Fitting an antibody to a DUF4286 protein

How can antibody loops grip a surface where greasy side chains lie among polar groups and backbone? They must cover the former without stranding the latter. That is the problem at this site, formed by strands, helices and loops of a DUF4286 domain-containing protein from Bacteroidales.

Target: MLIFNITYLVSDKVRAPWLTWVREQHIPFMLNSNYFTQPQLARVITSAEQEGTSFSVQFRVEDMRTLKLWNQEFSAEFKEECSRQFGSEVVFFTTVLDLIDHN

Starting antibody Fv: VH: EVQLVESGPGLVKPSETLSLTCTVSRFSGSSFIVTWIRQPPGKGLEWIGGILSSGRTFYSSWAKSRVTISVDTSKNQFSLKLSSVTAADTAVYYCARASDENGGTIFALDLWGQGTLVTVSS VL: DIQMTQSPSSLSASVGDRVTITCQSIKSAIEMALGWYQQKPGKAPKLLIYEMFFLQSGVPSRFSGSGSGTDFTLTISSLQPEDFATYYCAGFDIDSQTGTFGQGTKVEIK

Predicted complex (target, then binder):
């Protein structure tokens, strides 16, 4: 079981509409692929004063093969929707965590 | 279809300011970061810094005191200025960005200019 | 800035060989966006792998990326003559907000 994390850097200008988009469009889009479960949205706490806010959107996914299938099938659509809505006001990268402990 | 072209003087004298321009042949609404990279002859790639369309800049630690990166959206141009050059600044200079296919990603540099050689010589 | 160390600095291999190039971060407490680039003589670099695992569009499937902890790996499963090039890892660290390139690995075909 893996955690797929998307770290977003979101400018102050688009923070409110991005939070609406992530809740109402992005998370449902990810869940509707049937590859992901257990969405979590969190604000990343940083030590430095900087423009914008970082957010973490996390999902559970079974394994790396499943994640690569999702990437091949859906990531282009996700990137296009984010880019069209927000342009350079939102940038992101993804990471993968191995889920060691879960209750 | 989208192309990046670096331009500027090929020869710069020591202690002067190196000034380069990255021209985007067609401005795309999905450009997220323009990044400057250099490569001394026969050496590896060195990240200099980058700029978001919002005007926010990122610099390597050595670049913070010497480099200014800027954008002129009216001309589809991104600029690099490097002050107080020495022979160590002789390199091929590249600009790069993410294409629309990788829109939104912070470090997927799939579009590169051809590069321009800048020689620092007295 | 995060320092990225590649190994080996160069290698020679035969067509059909499995080739592995490793990249290490000296300061690995922080997650970062990681990519792999190929550069042929006289050309600009070309993106192969983005975000450690994902194959860039148009890149042959013999290229793959993997990683664990501070160690990141580019693998060429069956080396081809056109794979003669120098390979670079590159990362962007979210805490320092800086990018960096590894030193490069030159791959020569026997």
């Amino acid at each position: 079981m893996l955690i797929f994390n998307i770290t977003y850097l979101v400018s102050d200008k688009v923070r409110a509409p991005w939070l609406t988009w992530v809740r109402e469009q992005h998370i449902p889009f990810m869940l509707n692929s049937n590859y992901f479960t257990q969405p979590q949205l969190a604000r990343v706490i940083t030590s430095a004063e900087q423009e914008g806010t970082s957010f973490s959107v996390q999902f559970r996914v079974e394994d790396m093969r499943t994640l690569k299938l999702w990437n091949q099938e859906f990531s282009a659509e996700f990137k296009e929707e984010c880019s069209r809505q927000f342009g350079s006001e939102v940038v992101f990268f993804t990471t993968v965590l191995d889920l060691i402990d879960h209750n | 279809e989208v192309q990046l072209v670096e331009s500027g003087p090929g020869l710069v004298k020591p202690s002067e300011t190196l000034s380069l321009t990255c021209t985007v042949s067609r401005f795309s609404g999905s450009s997220f970061i323009v990044t400057w990279i250099r490569q001394p002859p026969g050496k590896g790639l060195e990240w200099i810094g980058g700029i978001l369309s919002s005007g926010r800049t990122f610099y390597s630690s050595w670049a913070k005191s010497r480099v200014t990166i800027s954008v002129d959206t009216s001309k589809n141009q991104f600029s690099l200025k490097l002050s107080s050059v020495t022979a160590a600044d002789t390199a091929v200079y590249y600009c790069a960005r993410a294409s629309d296919e990788n829109g939104g990603t912070i470090f997927a540099l799939d579009l590169w200019g051809q590069g321009t050689l800048v020689t620092v010589s007295s | 800035d995060i320092q990225m160390t590649q190994s080996p600095s160069s290698l020679s291999a035969s067509v059909g060989d499995r080739v592995t190039i490793t990249c290490q971060s000296i300061k690995s407490a922080i997650e970062m966006a990681l990519g792999w680039y190929q550069q042929k003589p006289g050309k600009a670099p070309k993106l192969l792998i983005y975000e450690m695992f994902f194959l860039q569009s148009g890149v042959p499937s013999r290229f793959s990326g993997s990683g664990s902890g501070t160690d990141f790996t580019l693998t060429i499963s069956s080396l081809q003559p056109e794979d003669f090039a120098t390979y670079y890892c590159a990362g962007f660290d979210i805490d320092s907000q800086t990018g960096t390139f590894g030193q490069g690995t030159k791959v020569e075909i026997k």

H: and L: mark the binder's heavy and light chains, each numbered sequentially, and unprefixed residues belong to the target. Each mutant is compared with the parent, the best design so far. However plausible, all structures and binding effects here are computed, not measured.

1. Problem: Were the binder to carry L:E31H, how would it fare? Solution: Better, by prediction, and it becomes the parent. The glutamate has no steady contact, and the histidine only grazes F93. Elsewhere, H:S31 gains a hydrogen bond to the G87 backbone, H:R56 meets L9 and L:I94 meets T7, so the benefit may be indirect.

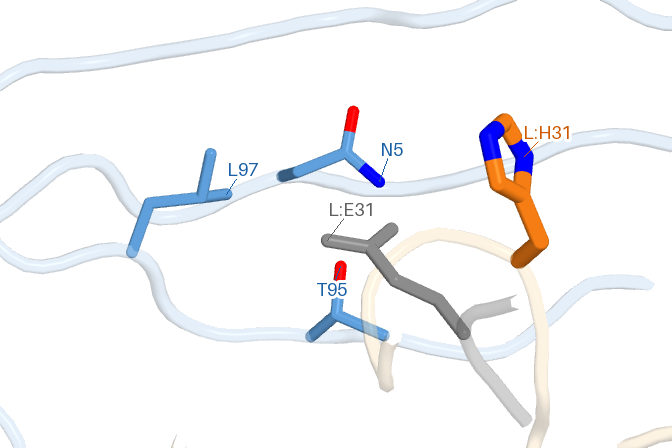
L:E31H near N5, T95 and L97, with the old side chain gray, the new one orange and target residues blue. The close-ups each come from a single predicted structure, whose polar contacts are dashed; a bond that most other predictions lack is treated as absent in the text.

2. Problem: Characterise the joint effect of H:S31D, H:N102A and H:G104Y. Solution: Unfavourable: predicted binding suffers, and the parent stays. H:D31 loses the serine's hydrogen bonds to S83 and G87, and H:A102 cannot bond to K79. H:Y104 rests on V91 but gives up glycine's backbone pairing with F92. Lost hydrogen bonds plausibly outweigh the new packing, though no single swap can be blamed.

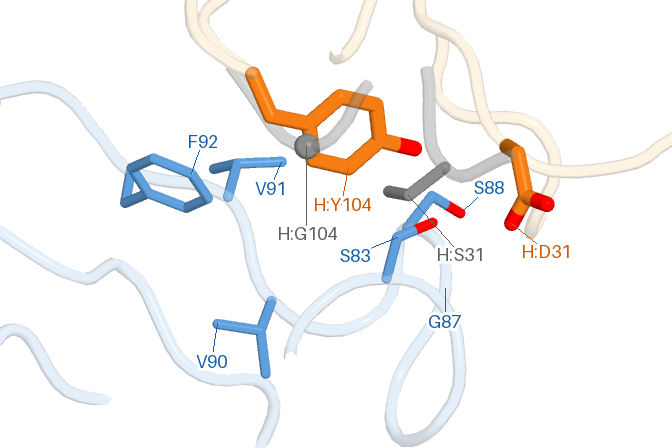
H:G104Y and H:S31D, with S83, G87, S88, V91 and F92.

3. Problem: Does H:T105R make the modelled association less stable? Solution: No, it is predicted to become more stable, and the swap is kept. Both residues lie against F92. The H:E101 backbone gains a hydrogen bond to K79, while H:N102 and L:Y50 lose theirs and H:R56 loses a salt bridge to E51. Arginine's long side chain may suit an aromatic neighbour, but the contacts leave the gain unexplained.

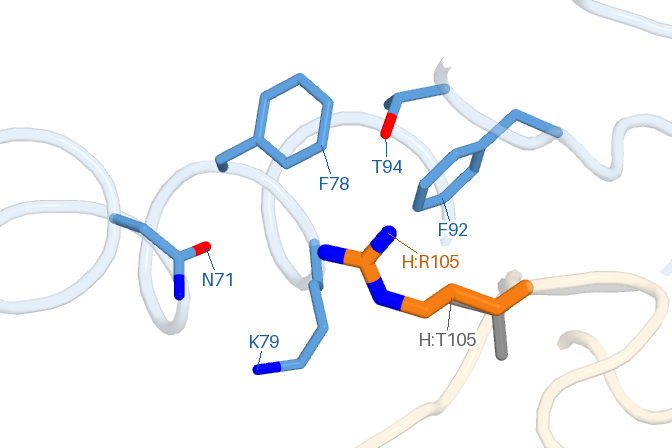
H:T105R, with N71, F78, K79, F92 and T94.

4. Problem: Is the mutant with H:S54K, H:G104N and L:E51I predicted to lose affinity? Solution: Yes, the predicted loss is large, and it is dropped. H:K54 lacks the serine's backbone bond to S88, whereas H:N104 keeps the F92 pairing and adds bonds. L:I51 still touches T94 but cannot hydrogen-bond to its side chain and backbone as glutamate does, and it leaves F93. That loss is a plausible cause, though not isolated.

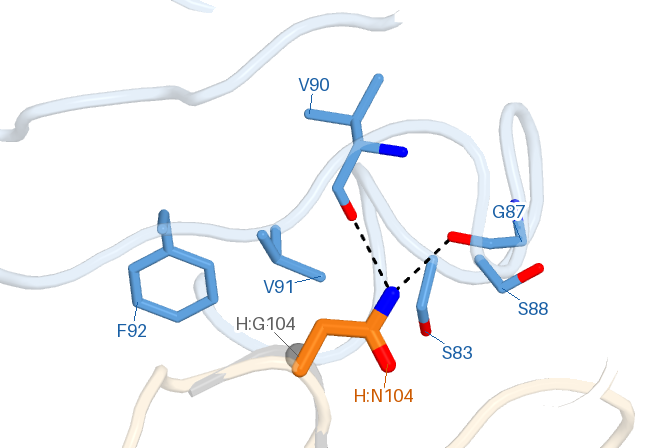
H:G104N, with G87, V90, V91 and F92.

5. Problem: Would L:Q97R raise or lower predicted binding? Solution: Neither, so the parent stands. Arginine retains glutamine's hold on Q50, reaches L9 and bonds to the backbone of E51 and G52. Bonds to this loop may merely replace bonds to water.

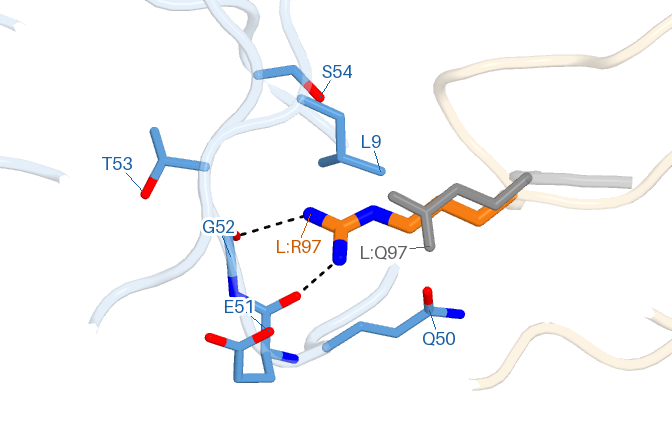
L:Q97R, with L9, Q50, E51 and G52.

6. Problem: Label L:A33L as gain, loss or neutral. Solution: A large predicted loss, so alanine stays. Both side chains pack against F93, and leucine finds no new partner. The likely reading is a tight space that fits a methyl group but is crowded by a branched chain.

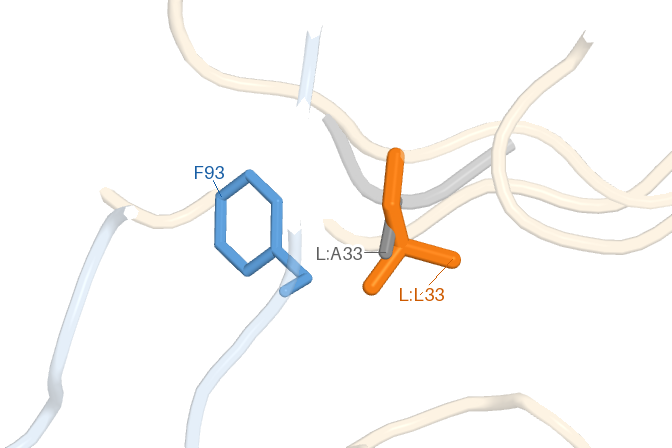
L:A33L beside F93.

7. Problem: How would a binder carrying L:I30V fare? Solution: It is predicted to be on par with the parent, which is retained. The shorter valine keeps L97 but no longer reaches N5, suggesting that the N5 contact contributes little.

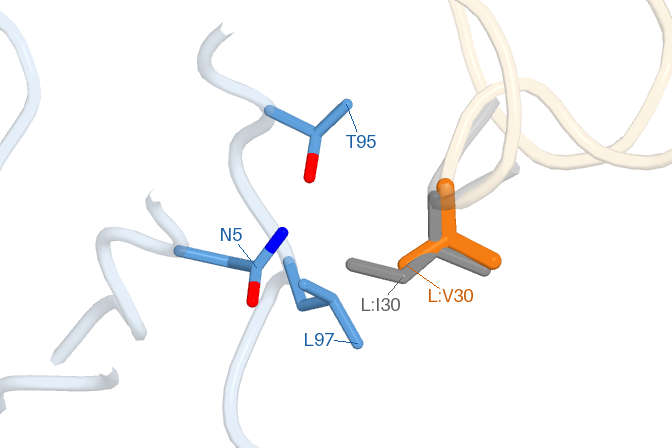
L:I30V, with N5, T95 and L97.

8. Problem: What is the predicted effect of L:A29Y on binding? Solution: Neutral in the model, and it is not adopted. Alanine only brushes T95, while tyrosine lies against T95 and V96 and bonds to the V96 backbone. There is evidently room for a ring, but these contacts bring no clear reward.

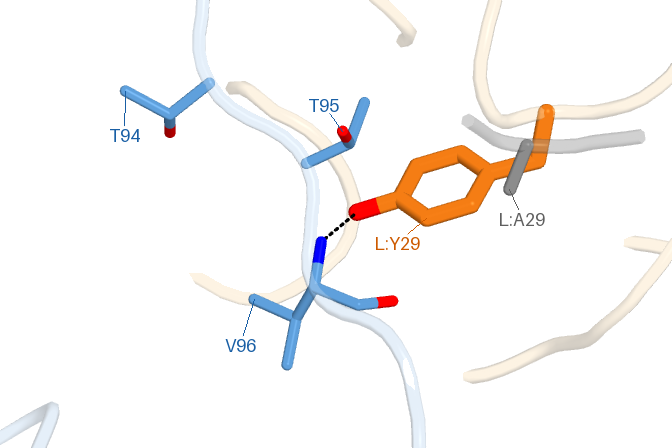
L:A29Y, with T94, T95 and V96.

9. Problem: Does H:G104N alone destabilise the modelled complex? Solution: No, predicted stability is about the same, and glycine stays. Asparagine preserves the F92 backbone pairing, packs against S83, V91 and F92, and bonds to the G87 and V90 backbone. This tolerance points to the other swaps, or the combination, as the trouble in mutant 4.

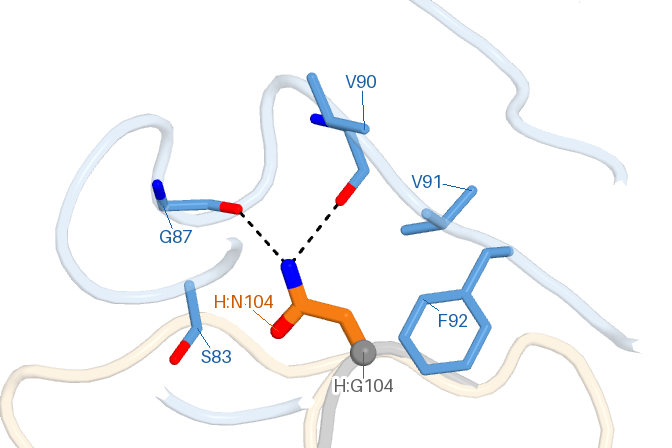
H:G104N, with S83, G87, V90, V91 and F92.

10. Problem: Is combining L:I30Y, L:Y50M and L:E51L expected to cost affinity? Solution: Yes, predicted affinity falls sharply, and the mutant is set aside. It cannot be placed reliably on the target, so its contacts are unknown. In the parent, L:I30 touches N5 and L97, L:Y50 skims N71, and L:E51 bonds to T94. As in mutant 4, a hydrocarbon replaces that glutamate, which strengthens the suspicion without proving it.

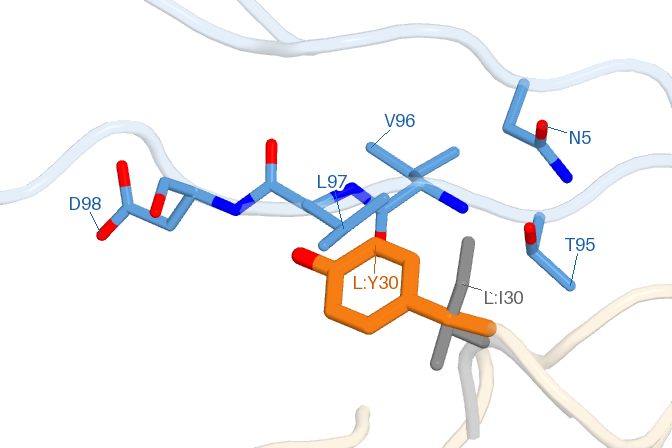
L:I30Y laid onto the parent's pose, with N5, T95, V96 and L97.

11. Problem: Would L:A29N, L:F53I and L:Q97R together raise or lower predicted binding? Solution: They are expected to raise it, and all three are carried forward. L:N29 has no lasting contact. L:I53 keeps the phenylalanine's partners, M64 and V96, and adds L67. L:R97 again reaches L9 and the backbone of E51 and G52. Since the arginine alone was neutral, a better hydrophobic fit by isoleucine is an attractive explanation, but it is untested on its own.

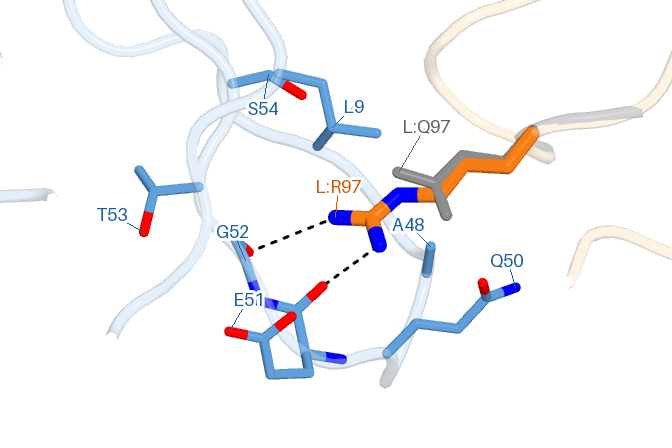
L:Q97R, with L9, Q50, E51 and G52.

12. Problem: Is H:S53G a gain, a loss or neutral? Solution: Neutral by prediction, leaving the parent in place. Removing the hydroxyl removes a hydrogen bond to S88, which is apparently dispensable, perhaps because water can substitute.

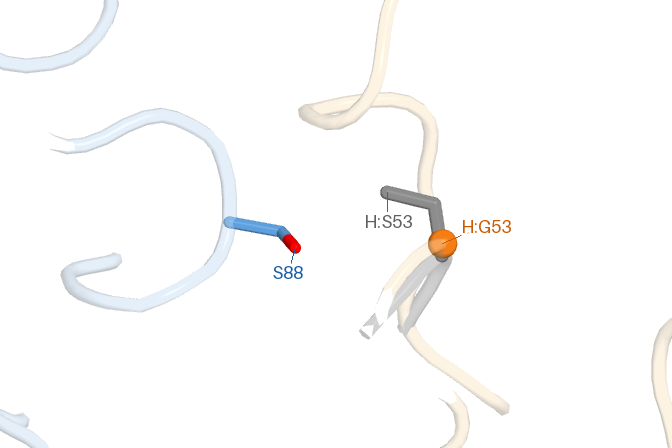
H:S53G beside S88.

13. Problem: How would the binder fare with H:F58I, L:H31P and L:M52I? Solution: Far worse, by prediction, so none is kept. H:I58 loses the ring's contact with L9. In this parent, L:H31 bonds to T7 and packs against T7 and V44; proline trades all that for F93, and neighbouring L:I30 leaves L97. L:I52 meets T95, where methionine grazed V96. Proline may distort the loop, but the causes cannot be separated.

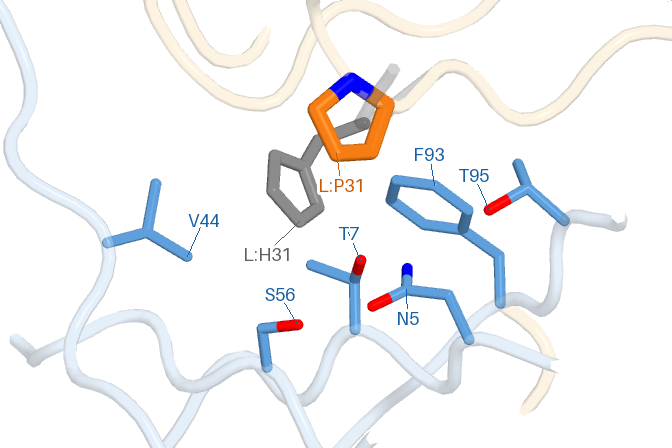
L:H31P, with T7, V44, F93 and T95.

14. Problem: Characterise the effect of H:S54G. Solution: Neutral: predicted binding is about the same, and serine stays. Its backbone bond to S88 disappears, as does the bond from H:S53, while L:F54 gains F4 and L:F92 gains F93. Either S88 matters little or the new packing compensates.

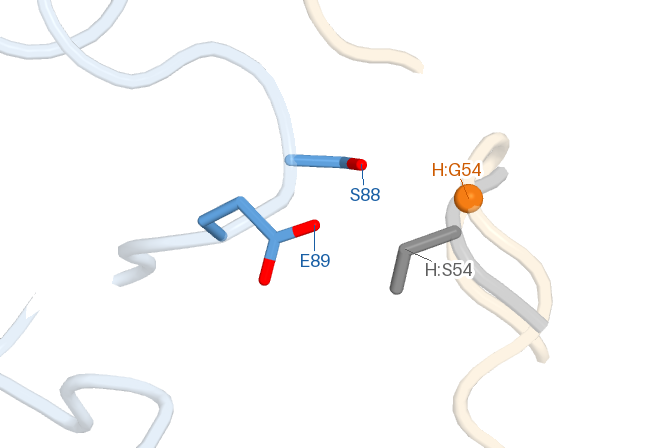
H:S54G, with S88 and E89.

15. Problem: Is L:R97T predicted to make the association less stable? Solution: No, modelled stability hardly changes, and the parent stands. Threonine scarcely reaches Q50 and loses L9, E51 and G52, while the L:I94 backbone picks up a bond to Q50. As in mutant 5, arginine's extra reach seems optional.

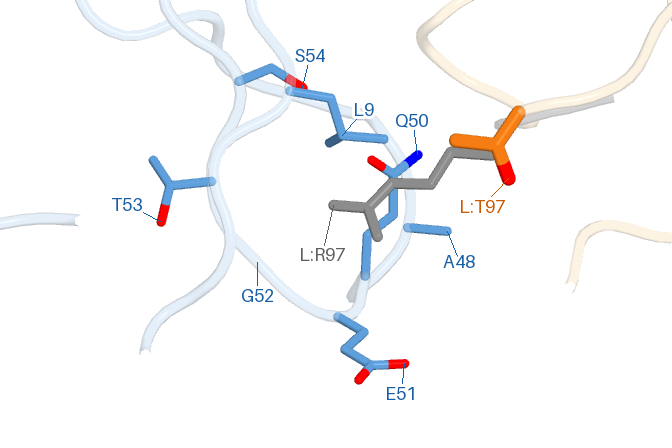
L:R97T, with L9, Q50, E51 and G52.

The best design is mutant 11, carrying H:T105R, L:A29N, L:E31H, L:F53I and L:Q97R. It is predicted to bind far better than the start, with a confidently modelled interface.

Final design: VH: EVQLVESGPGLVKPSETLSLTCTVSRFSGSSFIVTWIRQPPGKGLEWIGGILSSGRTFYSSWAKSRVTISVDTSKNQFSLKLSSVTAADTAVYYCARASDENGGRIFALDLWGQGTLVTVSS VL: DIQMTQSPSSLSASVGDRVTITCQSIKSNIHMALGWYQQKPGKAPKLLIYEMIFLQSGVPSRFSGSGSGTDFTLTISSLQPEDFATYYCAGFDIDSRTGTFGQGTKVEIK

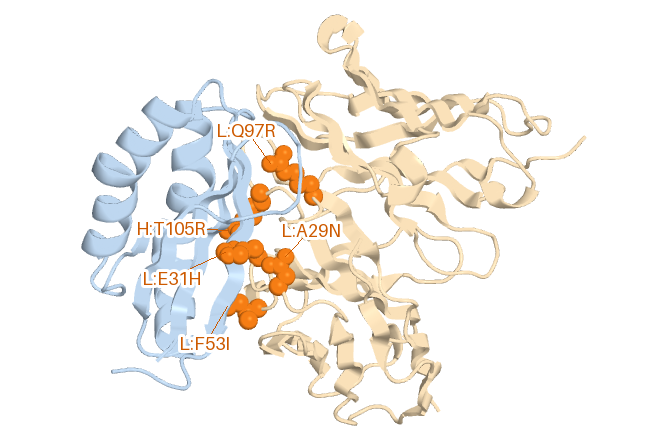
The final complex, with the target pale blue, the binder pale orange and side chains that differ from the start as orange spheres.

What does this target want? The predictions favor a grip on the strand from V91 to L97. H:G104 and H:I106 pair with the F92 backbone, arginine suits H:105 beside that ring, a small alanine at L:33 fits against F93, and L:E51 supplies hydrogen-bond acceptors for T94. Around this core, they favor histidine at L:31, by T7 and V44. Isoleucine at L:53, against M64, L67 and V96, and the H:F58 ring on L9 are worth keeping, on evidence from combined swaps only.

Avoid bulk at L:33, and be wary of a hydrocarbon at L:51, proline at L:31 or tyrosine at H:104, each seen only in combinations predicted to bind worse. L:29, L:97, H:53 and H:54 tolerate the single swaps tried, so extra contacts there need not improve predicted binding.